The target is a YkgJ family cysteine cluster protein from Chroococcus sp. FPU101.

Target sequence: MMETWQCAKQCGACCHLDPQERPDLEDYLSHDELEQYLGMVGNDGWCVNFDQLTRQCQIYDSRPRFCCVKPDTFEQMYQISPSEFNEFAIDCCRQQITGVYGENSPEMKRYNQVIKTTR

Starting nanobody, numbered sequentially along the chain: EVQLAESGGGLVEPGGSLRLSCAASGRTISVYSMGWGRQAPGKQRELVATISIYGSTDYVDSVKGRFTISRDNAKNTVYLQMNSLKPEDTAVYYCNAKLLIVPLGPLDSWGQGTQVTVSS

All structures and binding changes here are computed, and none has been confirmed by measurement.

Round 1 tries S30A+I53N+G105T, and we'd expect binding to be far weaker than that of the starting design, which remains the current lead. Originally, the binder's I53 in CDR2 rests against target D27, while S30 in CDR1 grazes target Q79 and G105 in CDR3 grazes target C92 and Q96. The variant has no reliable pose. Threonine may crowd a spot that suits glycine, but the replacements cannot be judged separately.

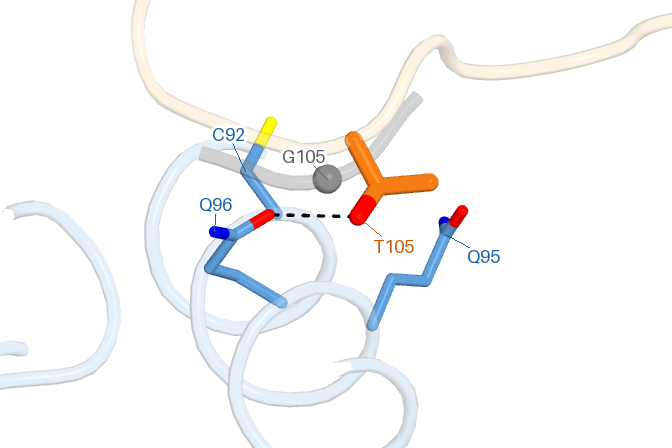
G105T beside target C92, Q95 and Q96, with the old side chain gray, the new one orange and target residues blue. Dashes in these pictures mark polar contacts in a single prediction; only those that persist from model to model count as bonds in the text.

In round 2, the K98E variant is predicted to bind more tightly and becomes the current lead. The CDR3 lysine only brushes target Y28, and the glutamate sits near the like charge of target D24, so its own contacts do not explain the gain. The benefit may be indirect: binder I101, L104 and P106 pick up packing against target F88, Q96 and P23, respectively.

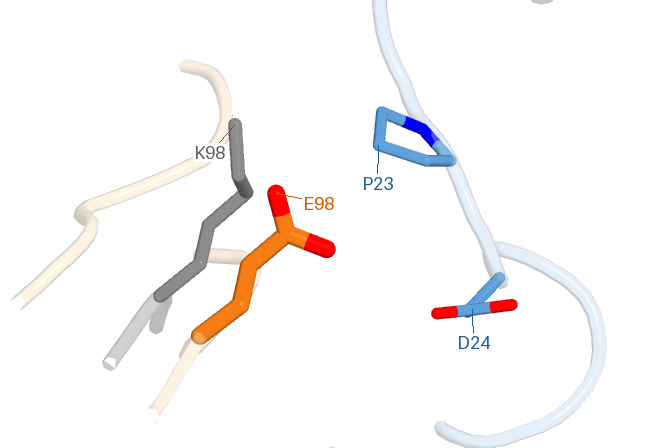
K98E with target P23 and D24.

Round 3 makes V31T+Y54R+V102E, by the model's reckoning a weaker binder than the current lead. In CDR3, V102 nestles among target L25, L29, Y37 and F66. Glutamate forms a salt bridge with target R22 but loses L29, Y37 and the backbone hydrogen bond to R22. Binder R54 gains a salt bridge to target D27, and T31 loses packing on target Y78. Placing a charge in a hydrophobic pocket plausibly costs more than the salt bridges repay.

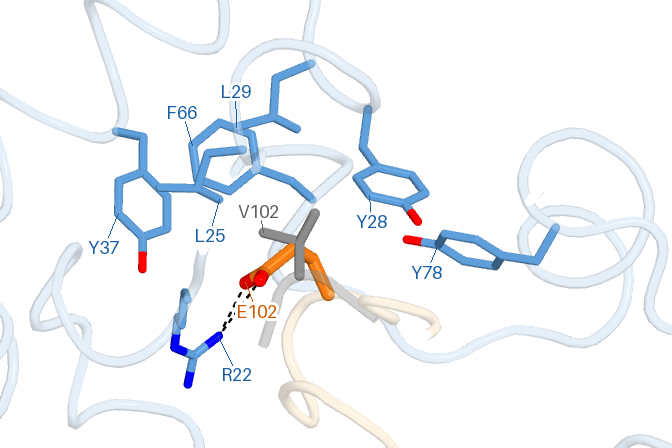
V102E among target R22, L25, L29, Y37, F66 and Y78.

For L99G in round 4, we'd expect much weaker binding than the current lead's. This CDR3 leucine lies against the target's aromatic Y28, Y78 and F88, and without it the model cannot place the binder with confidence. Glycine removes the hydrophobic side chain and probably loosens the loop as well.

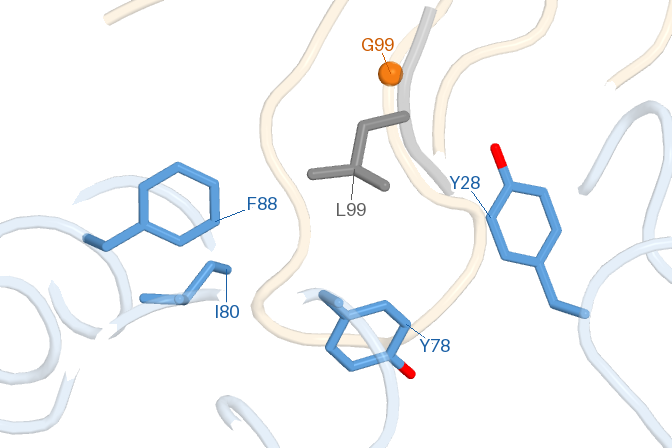
L99G, laid onto the earlier design's pose, with target Y28, Y78, I80 and F88.

Round 5's L99P+V102F+P103L variant is predicted to bind far less tightly than the current lead. Besides changing the binder's L99 and V102, it replaces P103, which touches target C67 and makes a backbone hydrogen bond to target R22. No dependable pose emerges. Proline may distort the loop and phenylalanine may overfill the valine's pocket, though neither is tested alone.

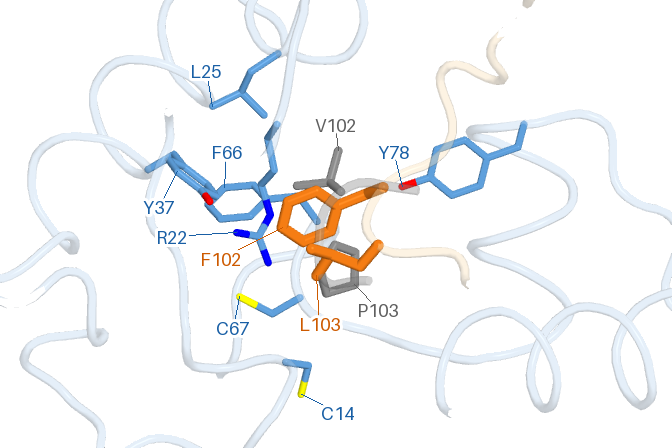
V102F+P103L, laid onto the earlier design's pose, with target C14, R22, L25, Y37, F66 and C67.

Round 6 tests L104S, which the model rates a much weaker binder than the current lead. The CDR3 leucine covers target V69, C92, C93 and Q96, whereas the serine variant finds no settled position. A small polar side chain presumably leaves this largely nonpolar patch unfilled.

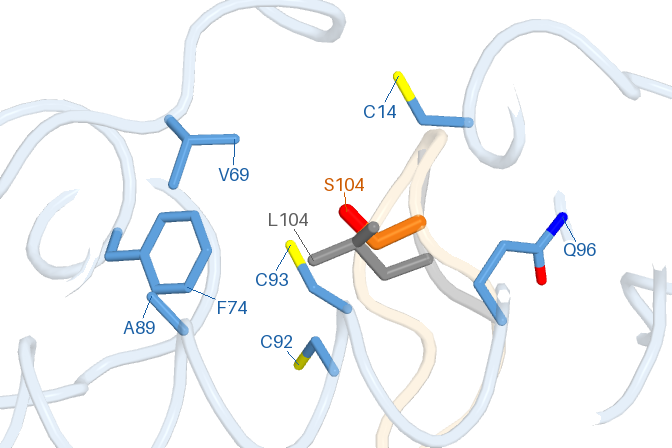
L104S with target V69, F74, C92, C93 and Q96.

With R27S+T28R+L100M+V102T in round 7, we'd expect binding to fall far below the current lead's. The binder gives up R27, which forms a salt bridge from CDR1 to target E84, and T28, which barely reaches target Q79. It also alters L100, packed against target R22, L25 and Y28, and puts a hydroxyl into V102's hydrophobic pocket. The pose becomes uncertain, and several of these changes could be responsible.

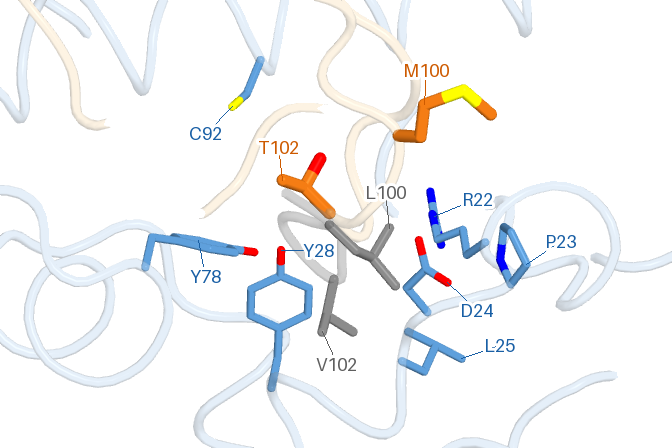
V102T+L100M with target R22, D24, L25, Y28 and Y78.

In round 8, V31I+L100N+V102A+G105I is predicted to bind much less tightly than the current lead. The binder's V31 lies against target Y78 and Q79, and G105 skims target R22 and Q96. Both grow, while L100 turns polar and V102 shrinks. No trustworthy complex results, perhaps because both of the latter positions lose hydrophobic surface facing target L25.

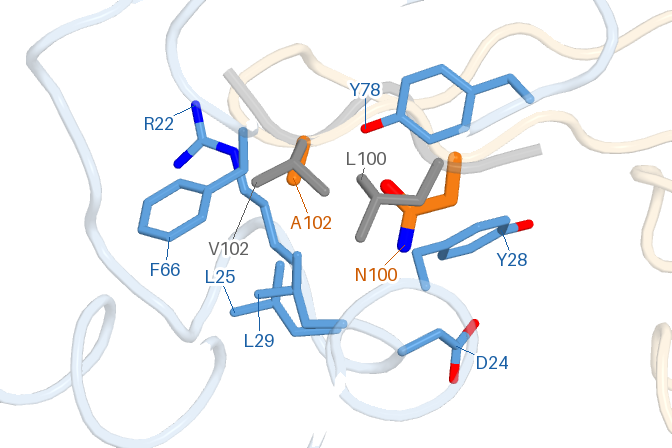
V102A+L100N with target R22, L25, Y28, L29 and F66.

Round 9 brings Y32K+L100H+I101F, by the model's reckoning far weaker at binding than the current lead. Binder Y32 has only glancing contact with target Y28, but I101 in CDR3 fits among target F74, Y78, F88 and C92. The variant's placement is unresolved. Rigid rings at 100 and 101 may fit poorly where branched aliphatic side chains sat.

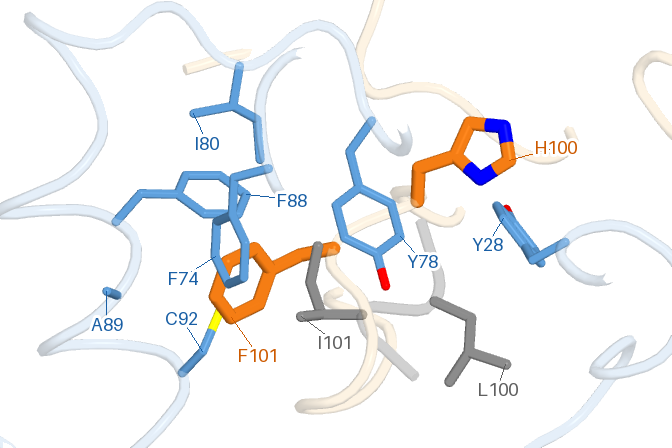
L100H+I101F, laid onto the earlier design's pose, with target Y28, F74, Y78, F88 and C92.

For L99D in round 10, we'd expect binding to be far weaker than the current lead's. Aspartate replaces the leucine facing target Y28, Y78 and F88, and no convincing pose remains. Together with L99G, this suggests that these rings need a sizeable nonpolar partner.

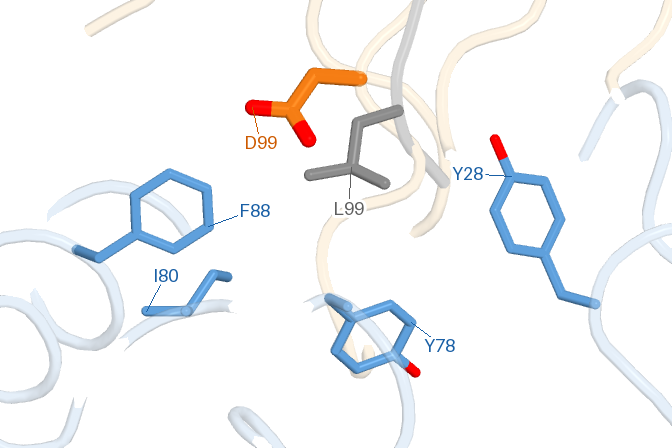
L99D, laid onto the earlier design's pose, with target Y28, Y78, I80 and F88.

Round 11's Y54K+D58N+L107I variant is predicted to bind more tightly and takes over as the current lead. In CDR2, K54 keeps the tyrosine's packing on target D27 but loses its hydrogen bond, and position 58 makes no steady contact before or after. In CDR3, residue 107 shifts from target F88 to C92, while L104 gains packing on target C14 and a backbone hydrogen bond to Q95. A better seated loop and a less negative CDR2 near the acidic target surface could both contribute.

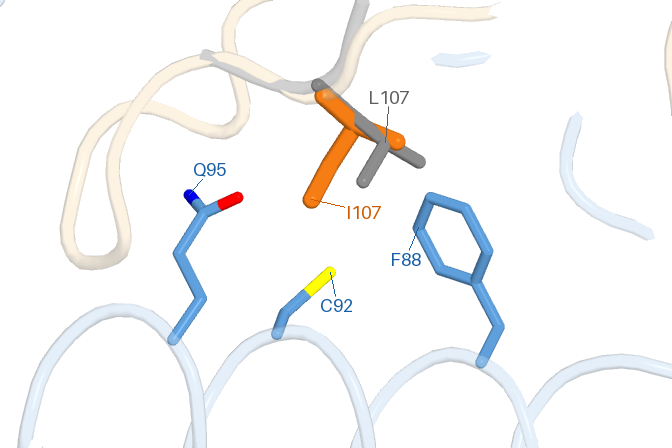
L107I with target F88, C92 and Q95.

Round 12 tries P106T, which the model reckons a weaker binder than the current lead. Threonine preserves the CDR3 proline's packing on target P23, but the backbone hydrogen bonds from binder 104 and 106 to target Q95 disappear. New packing by binder L99 and I107 on target F88 apparently does not compensate. Proline may hold the backbone in shape to meet Q95.

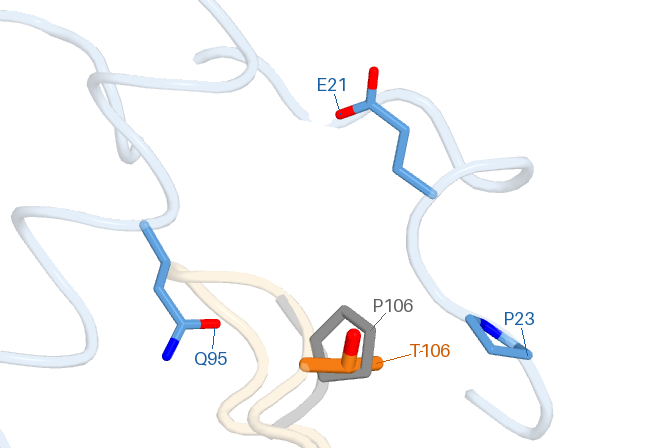
P106T with target E21, P23 and Q95.

For T28S in round 13, we'd expect binding on par with the current lead's, and the lead stays unchanged. The CDR1 threonine makes a hydrogen bond to target Q79, whereas serine hardly reaches it. That bond seems to be worth little, perhaps because water can substitute for it.

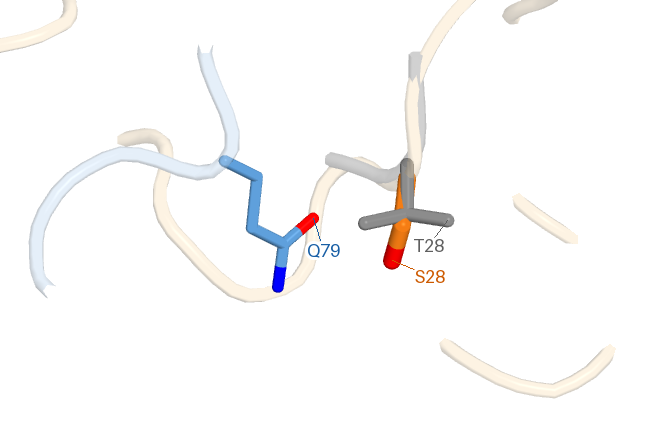
T28S beside target Q79.

In round 14, K54R+P103I+L104F is predicted to bind about as tightly as the current lead, and is not carried forward. Binder R54 adds a salt bridge to target D27 and a hydrogen bond to the backbone of E26. Binder I103 reaches target C14, and F104 reaches target F74 but loses the backbone bond to Q95. Larger hydrophobic residues appear to fit here, although the added contacts bring no net predicted gain.

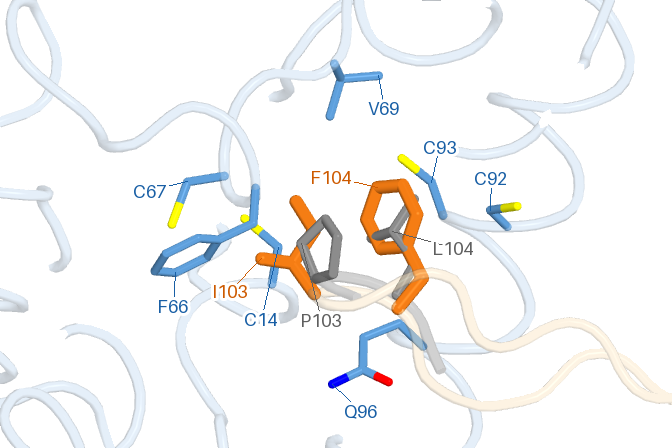
L104F+P103I with target C14, F66, C67, V69, C92, C93 and Q96.

Round 15 makes K54D+L99G+L100D, by the model's reckoning a far weaker binder than the current lead. It puts a negative charge at the position facing target D27 and removes both leucines that rest on target Y28. The model yields no credible pose. L99G was enough to do that on its own earlier, so this says little about either aspartate.

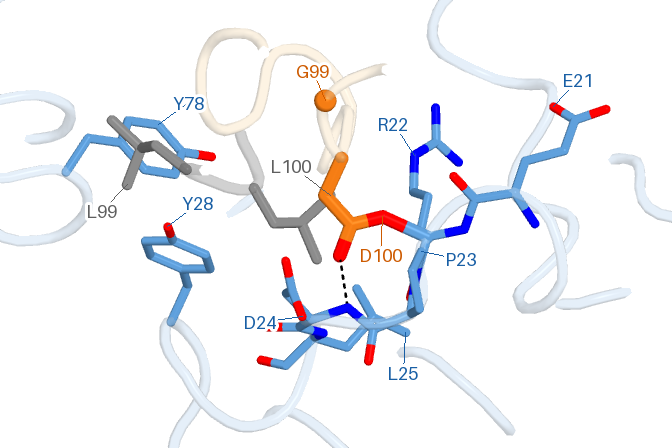
L100D+L99G with target R22, D24, L25, Y28 and Y78.

For S33A+S52T+I53V+P103V in round 16, we'd expect stronger binding, and this variant becomes the current lead. Binder A33 gives up a hydrogen bond to target D24, T52 now packs against D24, and V53 retains target D27 and Y28. In CDR3, V103 keeps proline's contacts with target R22 and C67 and adds C14 and F66, while V102 gains target L29 and Y78. Fuller packing at the loop tip is a plausible cause, but no replacement is isolated.

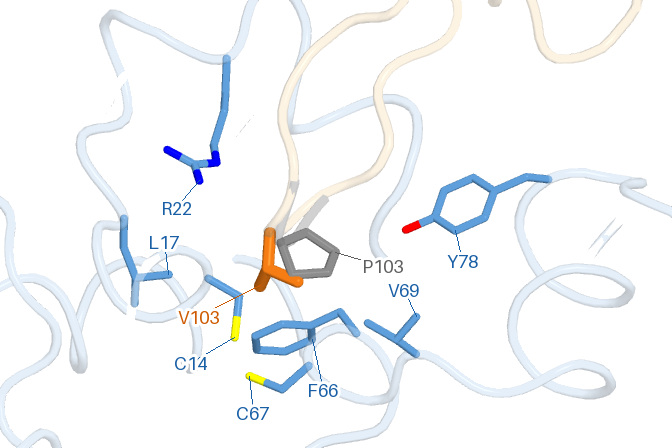
P103V with target C14, L17, R22, F66, C67 and V69.

Round 17's S30R+I101F+V103P+G105S variant is predicted to bind far less tightly than the current lead. It replaces binder S30, now hydrogen bonded to target Q79, and G105, which brushes target Q95 and Q96. The pose is indeterminate. Proline at 103 was compatible with earlier leads, so suspicion falls more on crowding, either by F101 among target F74, Y78 and F88 or by a side chain at 105.

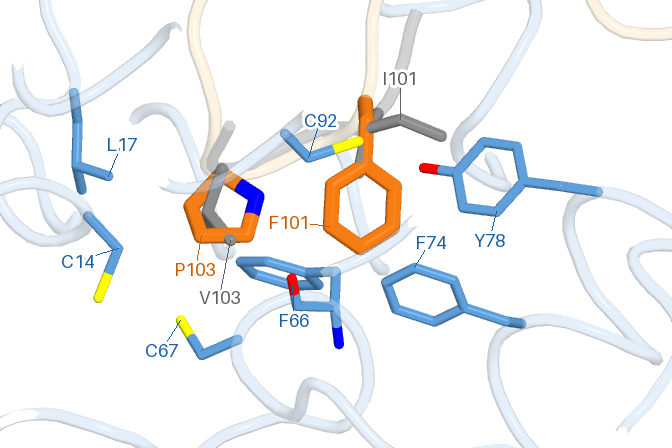
V103P+I101F with target C14, F66, C67, F74, Y78 and C92.

Round 18 tests V102S+P106N+I107A, which the model rates much weaker at binding than the current lead. Binder V102 fills the pocket around target L25 and F66, P106 bonds through its backbone to target Q95, and I107 leans on target C92. The variant has no clear docking position, probably because it sheds hydrophobic bulk and loop rigidity together.

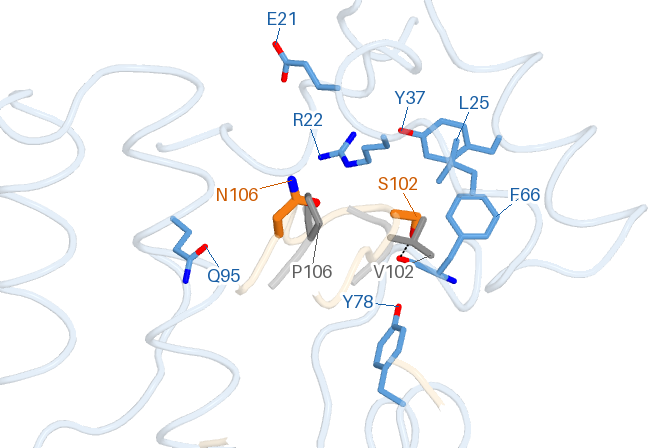
V102S+P106N with target R22, L25, Y37, F66, Y78 and Q95.

With V31T+K54R+E98R+L104F in round 19, we'd expect weaker binding than the current lead's. Binder T31 gains a hydrogen bond to target Y78's backbone, R54 forms a salt bridge to target D27, and F104 adds target V69 and F74 while losing the bond to Q95. Binder V102 and V103 lose target Y78 and F66, respectively. R98 scarcely touches the target, but a cost from restoring positive charge there would fit round 2.

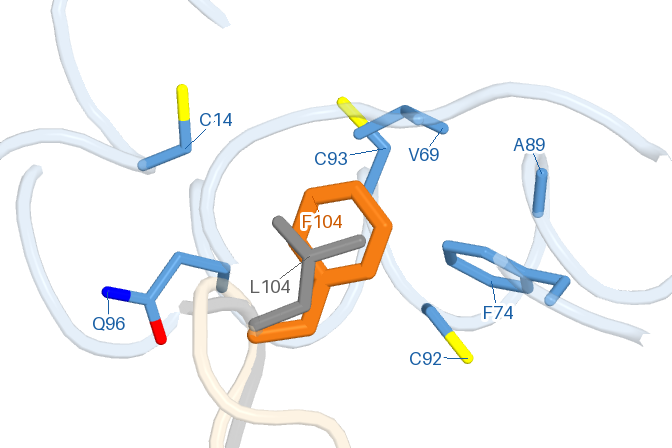
L104F with target C14, V69, F74, C92, C93 and Q96.

The best design overall comes from round 16. It carries S33A+S52T+I53V+Y54K+D58N+K98E+P103V+L107I and is predicted to bind far more tightly than the starting nanobody, with a confidently modelled interface.

Final sequence: EVQLAESGGGLVEPGGSLRLSCAASGRTISVYAMGWGRQAPGKQRELVATITVKGSTNYVDSVKGRFTISRDNAKNTVYLQMNSLKPEDTAVYYCNAELLIVVLGPIDSWGQGTQVTVSS

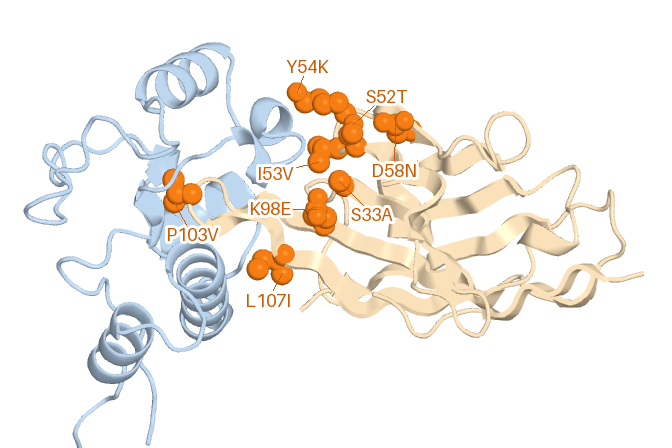
The final complex, with the target pale blue, the binder pale orange and side chains that differ from the start shown as orange spheres.

For this target, the predictions favor a hydrophobic CDR3 stretch from binder position 99 to 104. They favor L99 against target Y28 and Y78, L100 against L25 and Y28, I101 among the aromatic rings, and V102 in the pocket formed by L25, L29, Y37, F66 and Y78. Valine suits binder 103 beside target C14, F66 and C67, and 104 needs a large nonpolar side chain such as leucine over target C92 and C93. The evidence is firmest for 99 and 104, where single replacements were tested.

Around that core, the predictions favor glutamate over lysine at binder 98 and proline at 106, which appears to support backbone bonding to target Q95. The best design also retains G105 and the salt bridge from binder R27 to target E84, with I107 on target C92 and CDR2 packed against target D24 and D27.

The models argue against small, polar or charged residues in the hydrophobic stretch and, less certainly, against phenylalanine at binder 101 or 102 and any side chain at 105. Extra contacts alone are not enough: no variant with a salt bridge from binder R54 to target D27 is predicted to bind better than the lead it came from.